Side-chain changes in a minibinder against a bacterial DinB-like protein

The target is a bacterial DinB-like domain-containing protein: MTAKEAILLNFKETRRRSINLWKGIPIDFLHWKPDHEAMSCIEMVRHVLESEHIYHVIIQNRGELGDFKSPWDNLPYTTVEQELDFAQFFSDKFMQEIKDYSEDDLSTIEIIRPTKNQRKILGDYLNRIVFHEAVHMGQLLSYLRTLGIERPLIWD

The starting design is a 65-residue minibinder: RELKDVDFDFADHYVAKADELFAAHGATTPREQIAVIERELKKLLPGSHQAMAFKAYARELRKML

The site includes a helical stretch of the target bearing H47, E50, S51, I54, Y55 and I58, flanked by loops carrying E37, M39, L65 and W72 to Y77. Target R113, T115, K116, H132 and H136 also line it. All structures and binding effects here are computed, not measured. Each trial alters the best design so far, called the parent, and only a variant that outranks it passes its changes on.

Trial 1 makes V6M+M52Q, and predicted affinity increases. In binder helix 3, Q52 keeps methionine's packing against target M39, and its amide adds a hydrogen bond to target H47. Loop residue M6 loses valine's contacts with target H132 and V135, while neighboring D7 gains backbone hydrogen bonds to target H47 and H132. The new polar contacts may outweigh the lost packing. This variant becomes the parent.

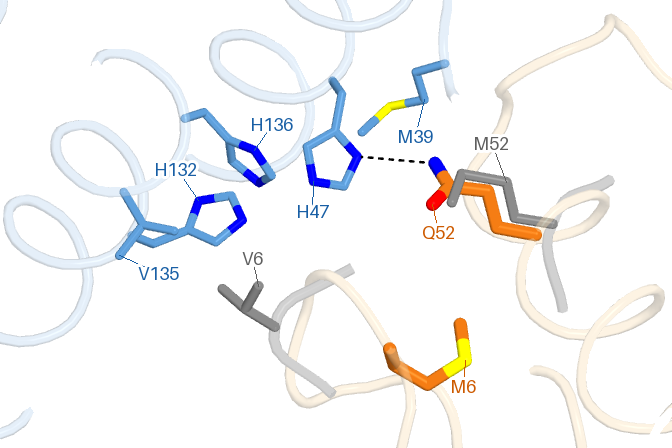
V6M+M52Q, with old side chains in gray, new ones in orange, and target M39, H47, H132, V135 and H136 in blue. Throughout, dashed lines are the polar contacts of just the one model drawn; only those that persist from model to model count as bonds in the text.

Trial 2, D9G+L45R, improves the modelled interface. Binder loop residue L45 rested against target N74 and L75. Arginine instead forms salt bridges with target E50 and D73, and both packs against and hydrogen-bonds to W72 and Y77. Its long, charged side chain seems to suit this acidic, aromatic patch despite nearby target R46. G9 gives up aspartate's salt bridges but retains backbone hydrogen bonds to target Y55 and R113. Both changes are carried forward.

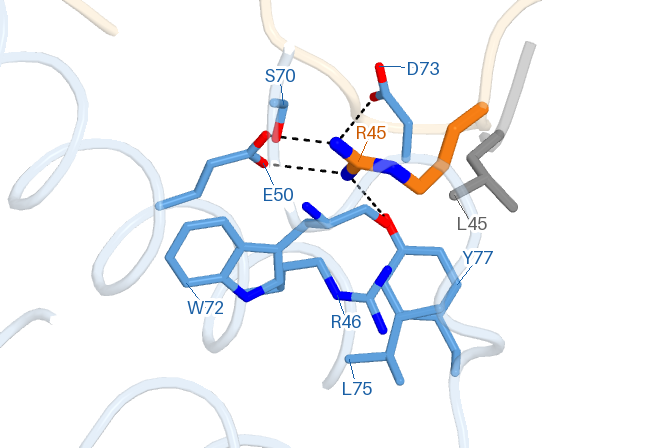
L45R among target R46, E50, W72, D73 and Y77.

Trial 3 tries P46L+H49I, which is predicted to be strongly deleterious. The variant has no reliable placement on the target. In the parent, loop residue P46 makes a backbone hydrogen bond to target Y77, while H49 in helix 3 hydrogen-bonds to target H47 and S51 and lies against E50 and I54. Isoleucine cannot make those side-chain bonds, and leucine lacks proline's rigidity, so either could be responsible.

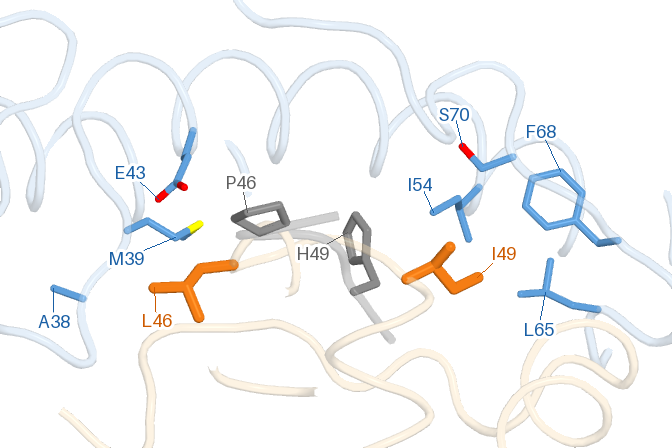
H49I+P46L with target M39, E43, I54, L65 and F68.

With D7E+D12F in trial 4, predicted affinity decreases sharply. The longer E7 still hydrogen-bonds to target H47, H132 and H136, but loses D7's backbone bonds and its packing on M39 and H136. In helix 1, F12 touches target T115 and K116 but forfeits aspartate's salt bridge to R113 and hydrogen bond to T115. Binder G9 also loses its backbone bonds, suggesting that the loop sits differently.

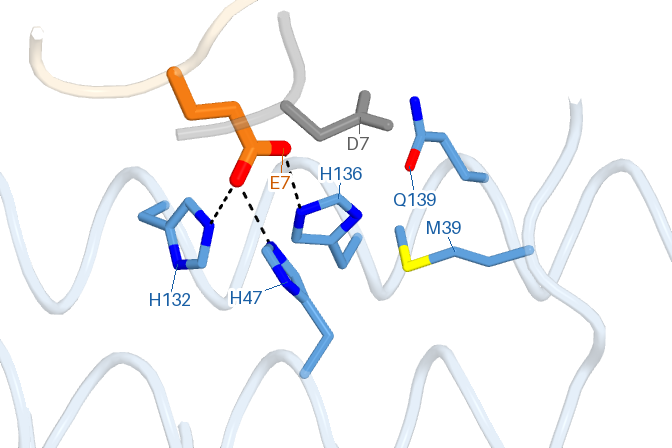
D7E near target M39, H47, H132, H136 and Q139.

Trial 5, D7L+P46M, is far inferior by the score, and its position on the target is uncertain. Leucine puts a hydrocarbon where binder D7 sat among target histidines, and methionine removes the backbone constraint of P46. Without a dependable structure, the two effects cannot be separated.

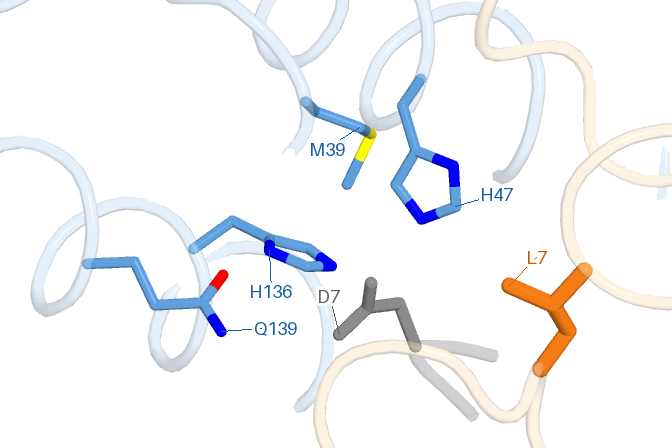
D7L laid onto the earlier design's pose, beside target M39, H47, H136 and Q139.

Trial 6 introduces M6V+A16R and is predicted to be beneficial. Neither loop position 6 nor position 16 in helix 1 holds a steady contact with the target before or after, and binder G9 loses its backbone bond to target R113. The contacts do not explain the gain. This variant is the new parent, with the original valine restored.

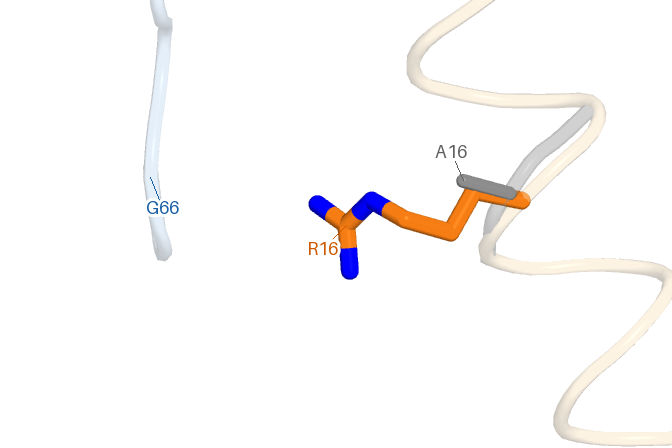
A16R and target G66.

In trial 7, F10W+D12E, the modelled interface deteriorates. Binder loop residue F10 lies against target I54, Y55 and I58, and the bulkier tryptophan keeps I54 and Y55 but misses I58. E12 preserves the salt bridge to target R113 but not the hydrogen bond to T115. Binder D7 also loses its packing on target M39 and its backbone bonds to H47 and H132. Even conservative changes can apparently disturb a close fit.

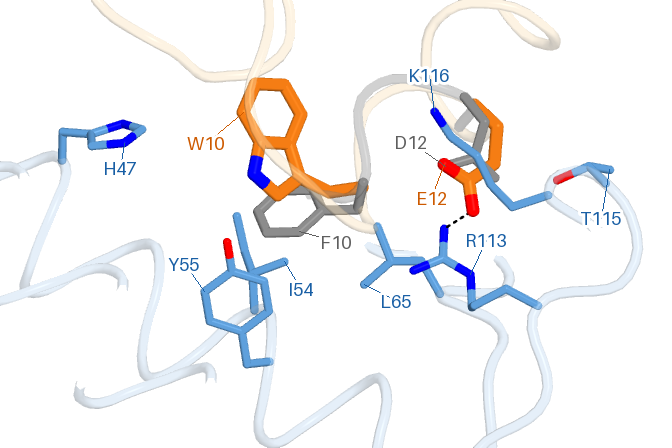
F10W+D12E with target I54, Y55, R113, T115 and K116.

Trial 8 combines F8L+R59S, and predicted affinity decreases greatly. In the binder loop, F8 packed against target H47, whereas leucine contacts S51, Y55 and H132. D7 again loses its packing on M39 and its backbone bonds to H47 and H132. In helix 3, the short, neutral serine cannot replace R59's salt bridge to target E37.

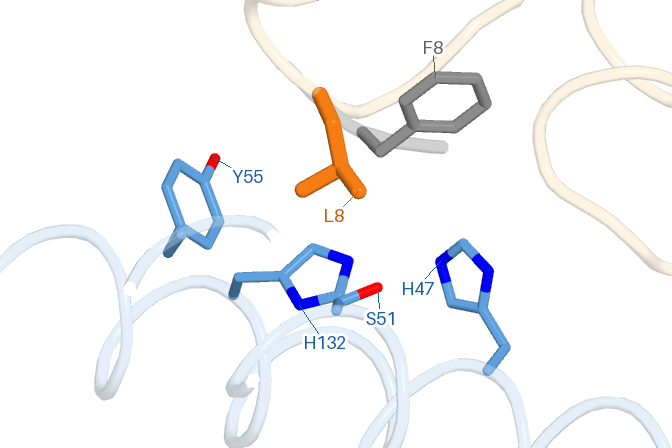
F8L among target H47, S51, Y55 and H132.

Trial 9 pairs F10L+R59L, and the modelled interface deteriorates markedly. The smaller L10 touches target I54 and Y55 but no longer I58, and L59 makes no lasting contact in place of the E37 salt bridge. The same D7 contacts disappear. New packing of binder F8 against target Y55 and R128 seemingly does not compensate.

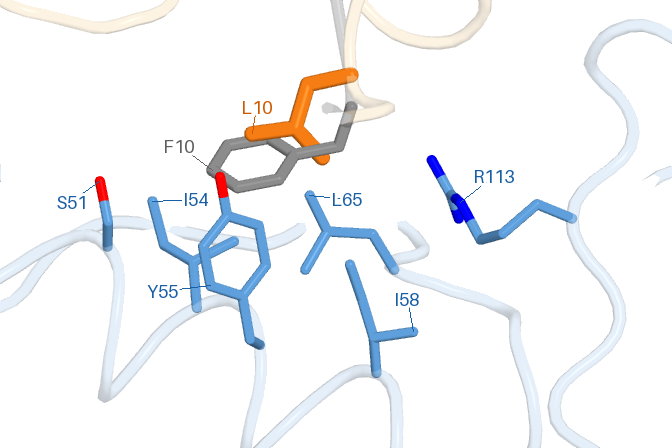
F10L near target S51, I54, Y55 and I58.

Trial 10, F8L+Q52I, is inferior by the score. L8 leaves target H47 for Y55, Y125, R128 and I129, and binder D7 loses its hold on M39, H47 and H132. Position 52 now only grazes target M39 and H47, whether glutamine or isoleucine. Both F8L variants thus show a rearranged loop, and the milder decline here hints that R59S contributed in trial 8.

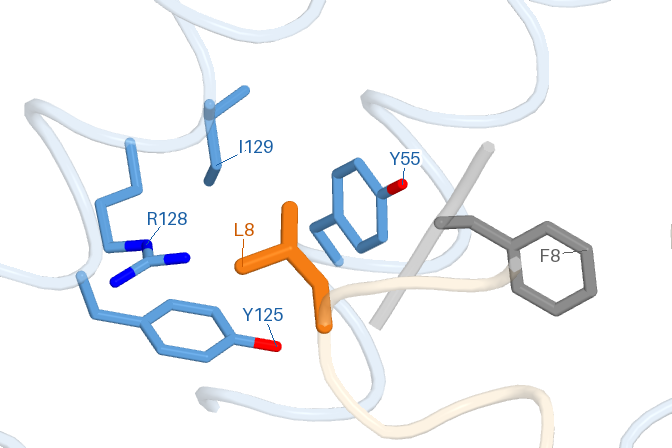
F8L with the old binder laid onto the new pose, beside target Y55, Y125, R128 and I129.

R45Y+R59S, in trial 11, is predicted to be highly deleterious. Y45 still packs against target W72 and Y77 and hydrogen-bonds to E50, but being neutral it cannot form salt bridges with E50 or D73. S59 again gives up the bridge to target E37. Aromatic packing appears a poor exchange for these charge pairs.

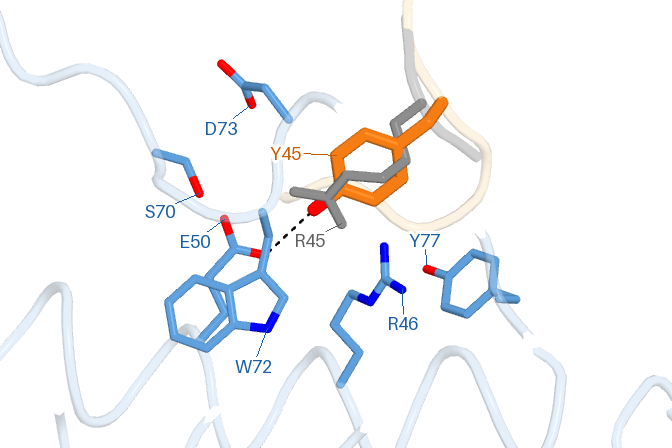
R45Y among target R46, E50, W72, D73 and Y77.

Trial 12 makes G9D+R45L, and predicted affinity decreases. D9 gains a salt bridge to target R128 and backbone bonds to R113 and K116, while L45 returns to N74 and L75, abandoning arginine's polar network. This reversal agrees with trial 2. Since position 9 gains contacts here, the loss of R45 is the likelier cause, though neither change is tested alone.

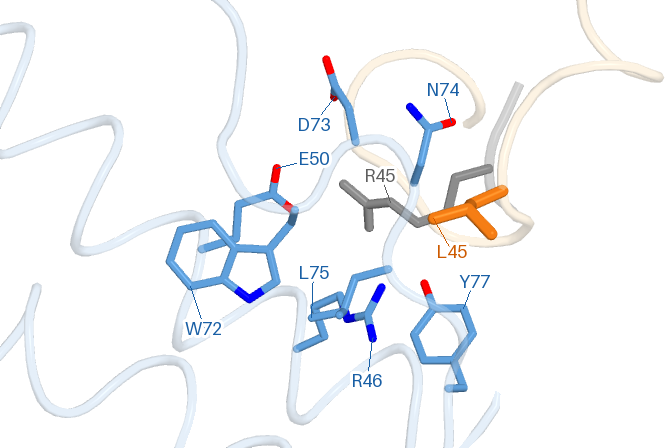
R45L with target E50, W72, D73, N74, L75 and Y77.

For trial 13, R45D+P46R, the variant is much inferior by the score. D45 hydrogen-bonds to the backbone of target N74 but places a negative charge beside D73, probably turning attraction into repulsion. Binder R46 finds a salt bridge with target E43, yet sits near the positive K33 and loses proline's backbone bond to Y77.

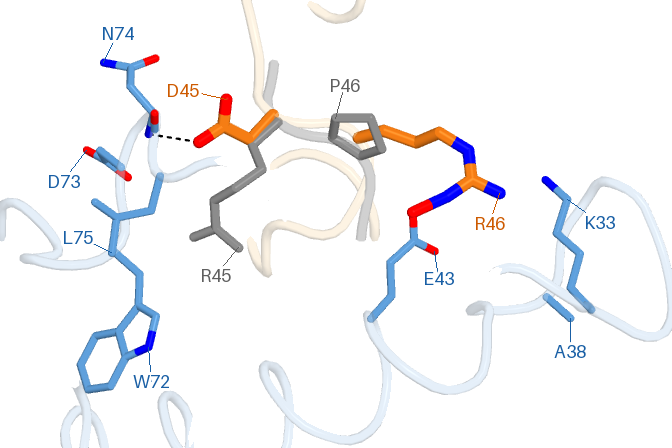
R45D+P46R near target K33, E43, D73 and N74.

Trial 14 tests F10W+H13F, which is predicted to be deleterious. W10 adds a hydrogen bond to target Y55 but again misses I58. In helix 1, F13 keeps histidine's contact with target L65 and extends to F68. As with the earlier tryptophan variant, binder D7 loses contacts with M39, H47 and H132, which may outweigh the added packing.

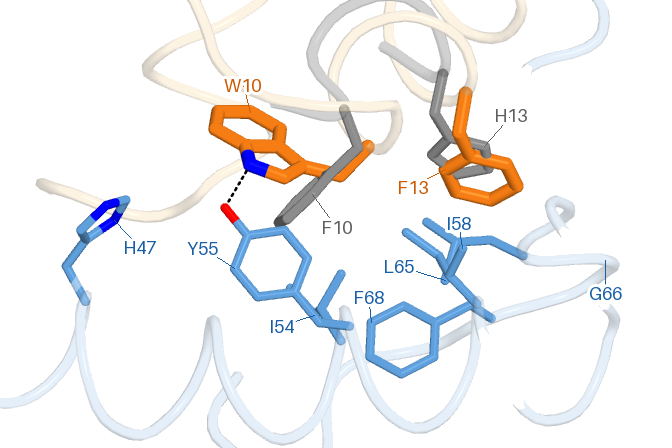
F10W+H13F with target I54, Y55, I58, L65 and F68.

Trial 15 brings F10L+R59F, and predicted affinity decreases steeply. L10 now touches only target I54, F59 finds no stable partner to replace E37, and the same D7 contacts are lost. Serine, leucine and phenylalanine at binder position 59 all accompany large declines, which suggests that its charge matters.

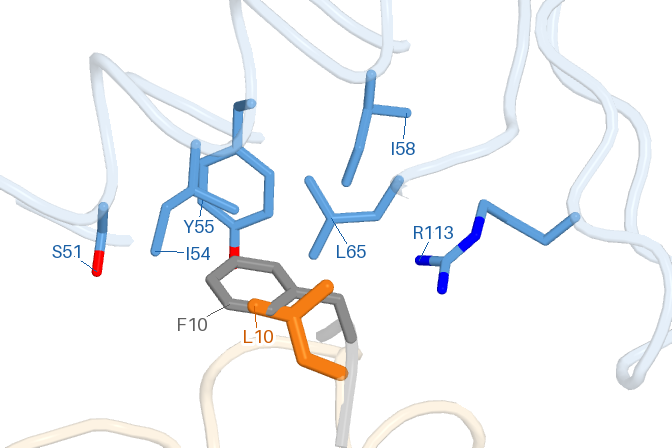
F10L beside target S51, I54, Y55 and I58.

With P46I+Q52A in trial 16, the modelled interface deteriorates severely, leaving no trustworthy binding arrangement. Binder Q52 had little contact to lose, and its replacement in trial 10 accompanied a smaller decline. Every variant lacking P46 fares much worse, so proline plausibly shapes the loop that presents R45 and meets target Y77.

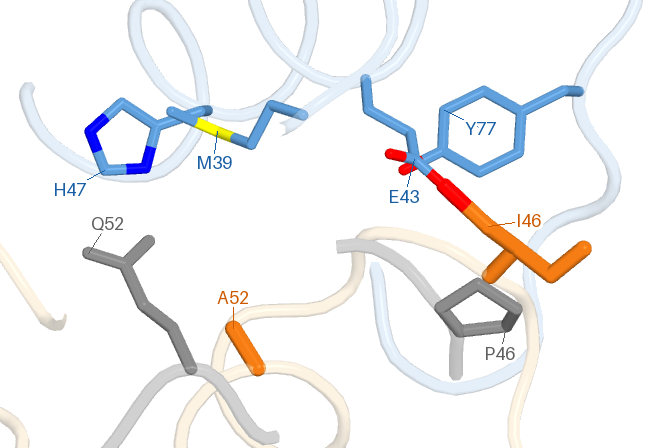
P46I+Q52A with target M39, E43, H47 and Y77.

The best design overall comes from trial 6. It carries D9G+A16R+L45R+M52Q, has a confidently modelled interface, and is far superior to the starting design by the score.

Its sequence is: RELKDVDFGFADHYVRKADELFAAHGATTPREQIAVIERELKKLRPGSHQAQAFKAYARELRKML

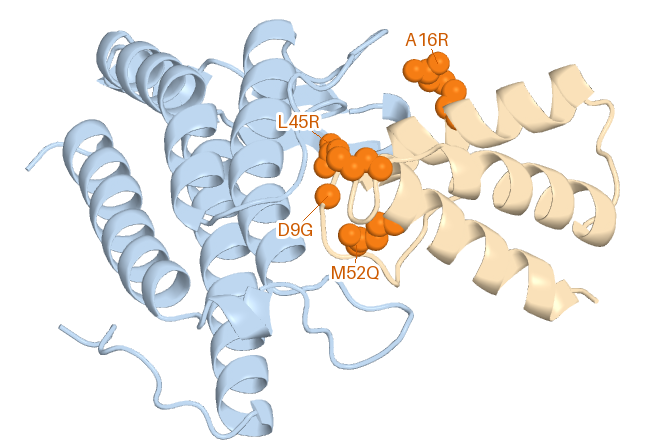
The final complex, with the target in pale blue, the binder in pale orange, and side chains that differ from the start as orange spheres.

Because the changes came in pairs, preferences at single positions remain inferences. The predictions favor a binder with long, positive side chains facing the target's acidic residues: R45 for E50 and D73, supported by W72 and Y77, and R59 for E37. They favor proline at binder position 46, and a polar ring at 49, where histidine meets target H47 and S51.

In the binder's N-terminal region, they favor a short aspartate at 7, whose backbone bonds to the target histidines, and another at 12, facing target R113 and T115. Phenylalanine suits position 8 against target H47, and position 10 across I54, Y55 and I58, while G9 needs only its backbone to engage Y55. The predictions argue against neutralizing R45 or R59, placing an acid at 45, replacing P46, resizing either phenylalanine, or adding contacts that pull D7 from its place.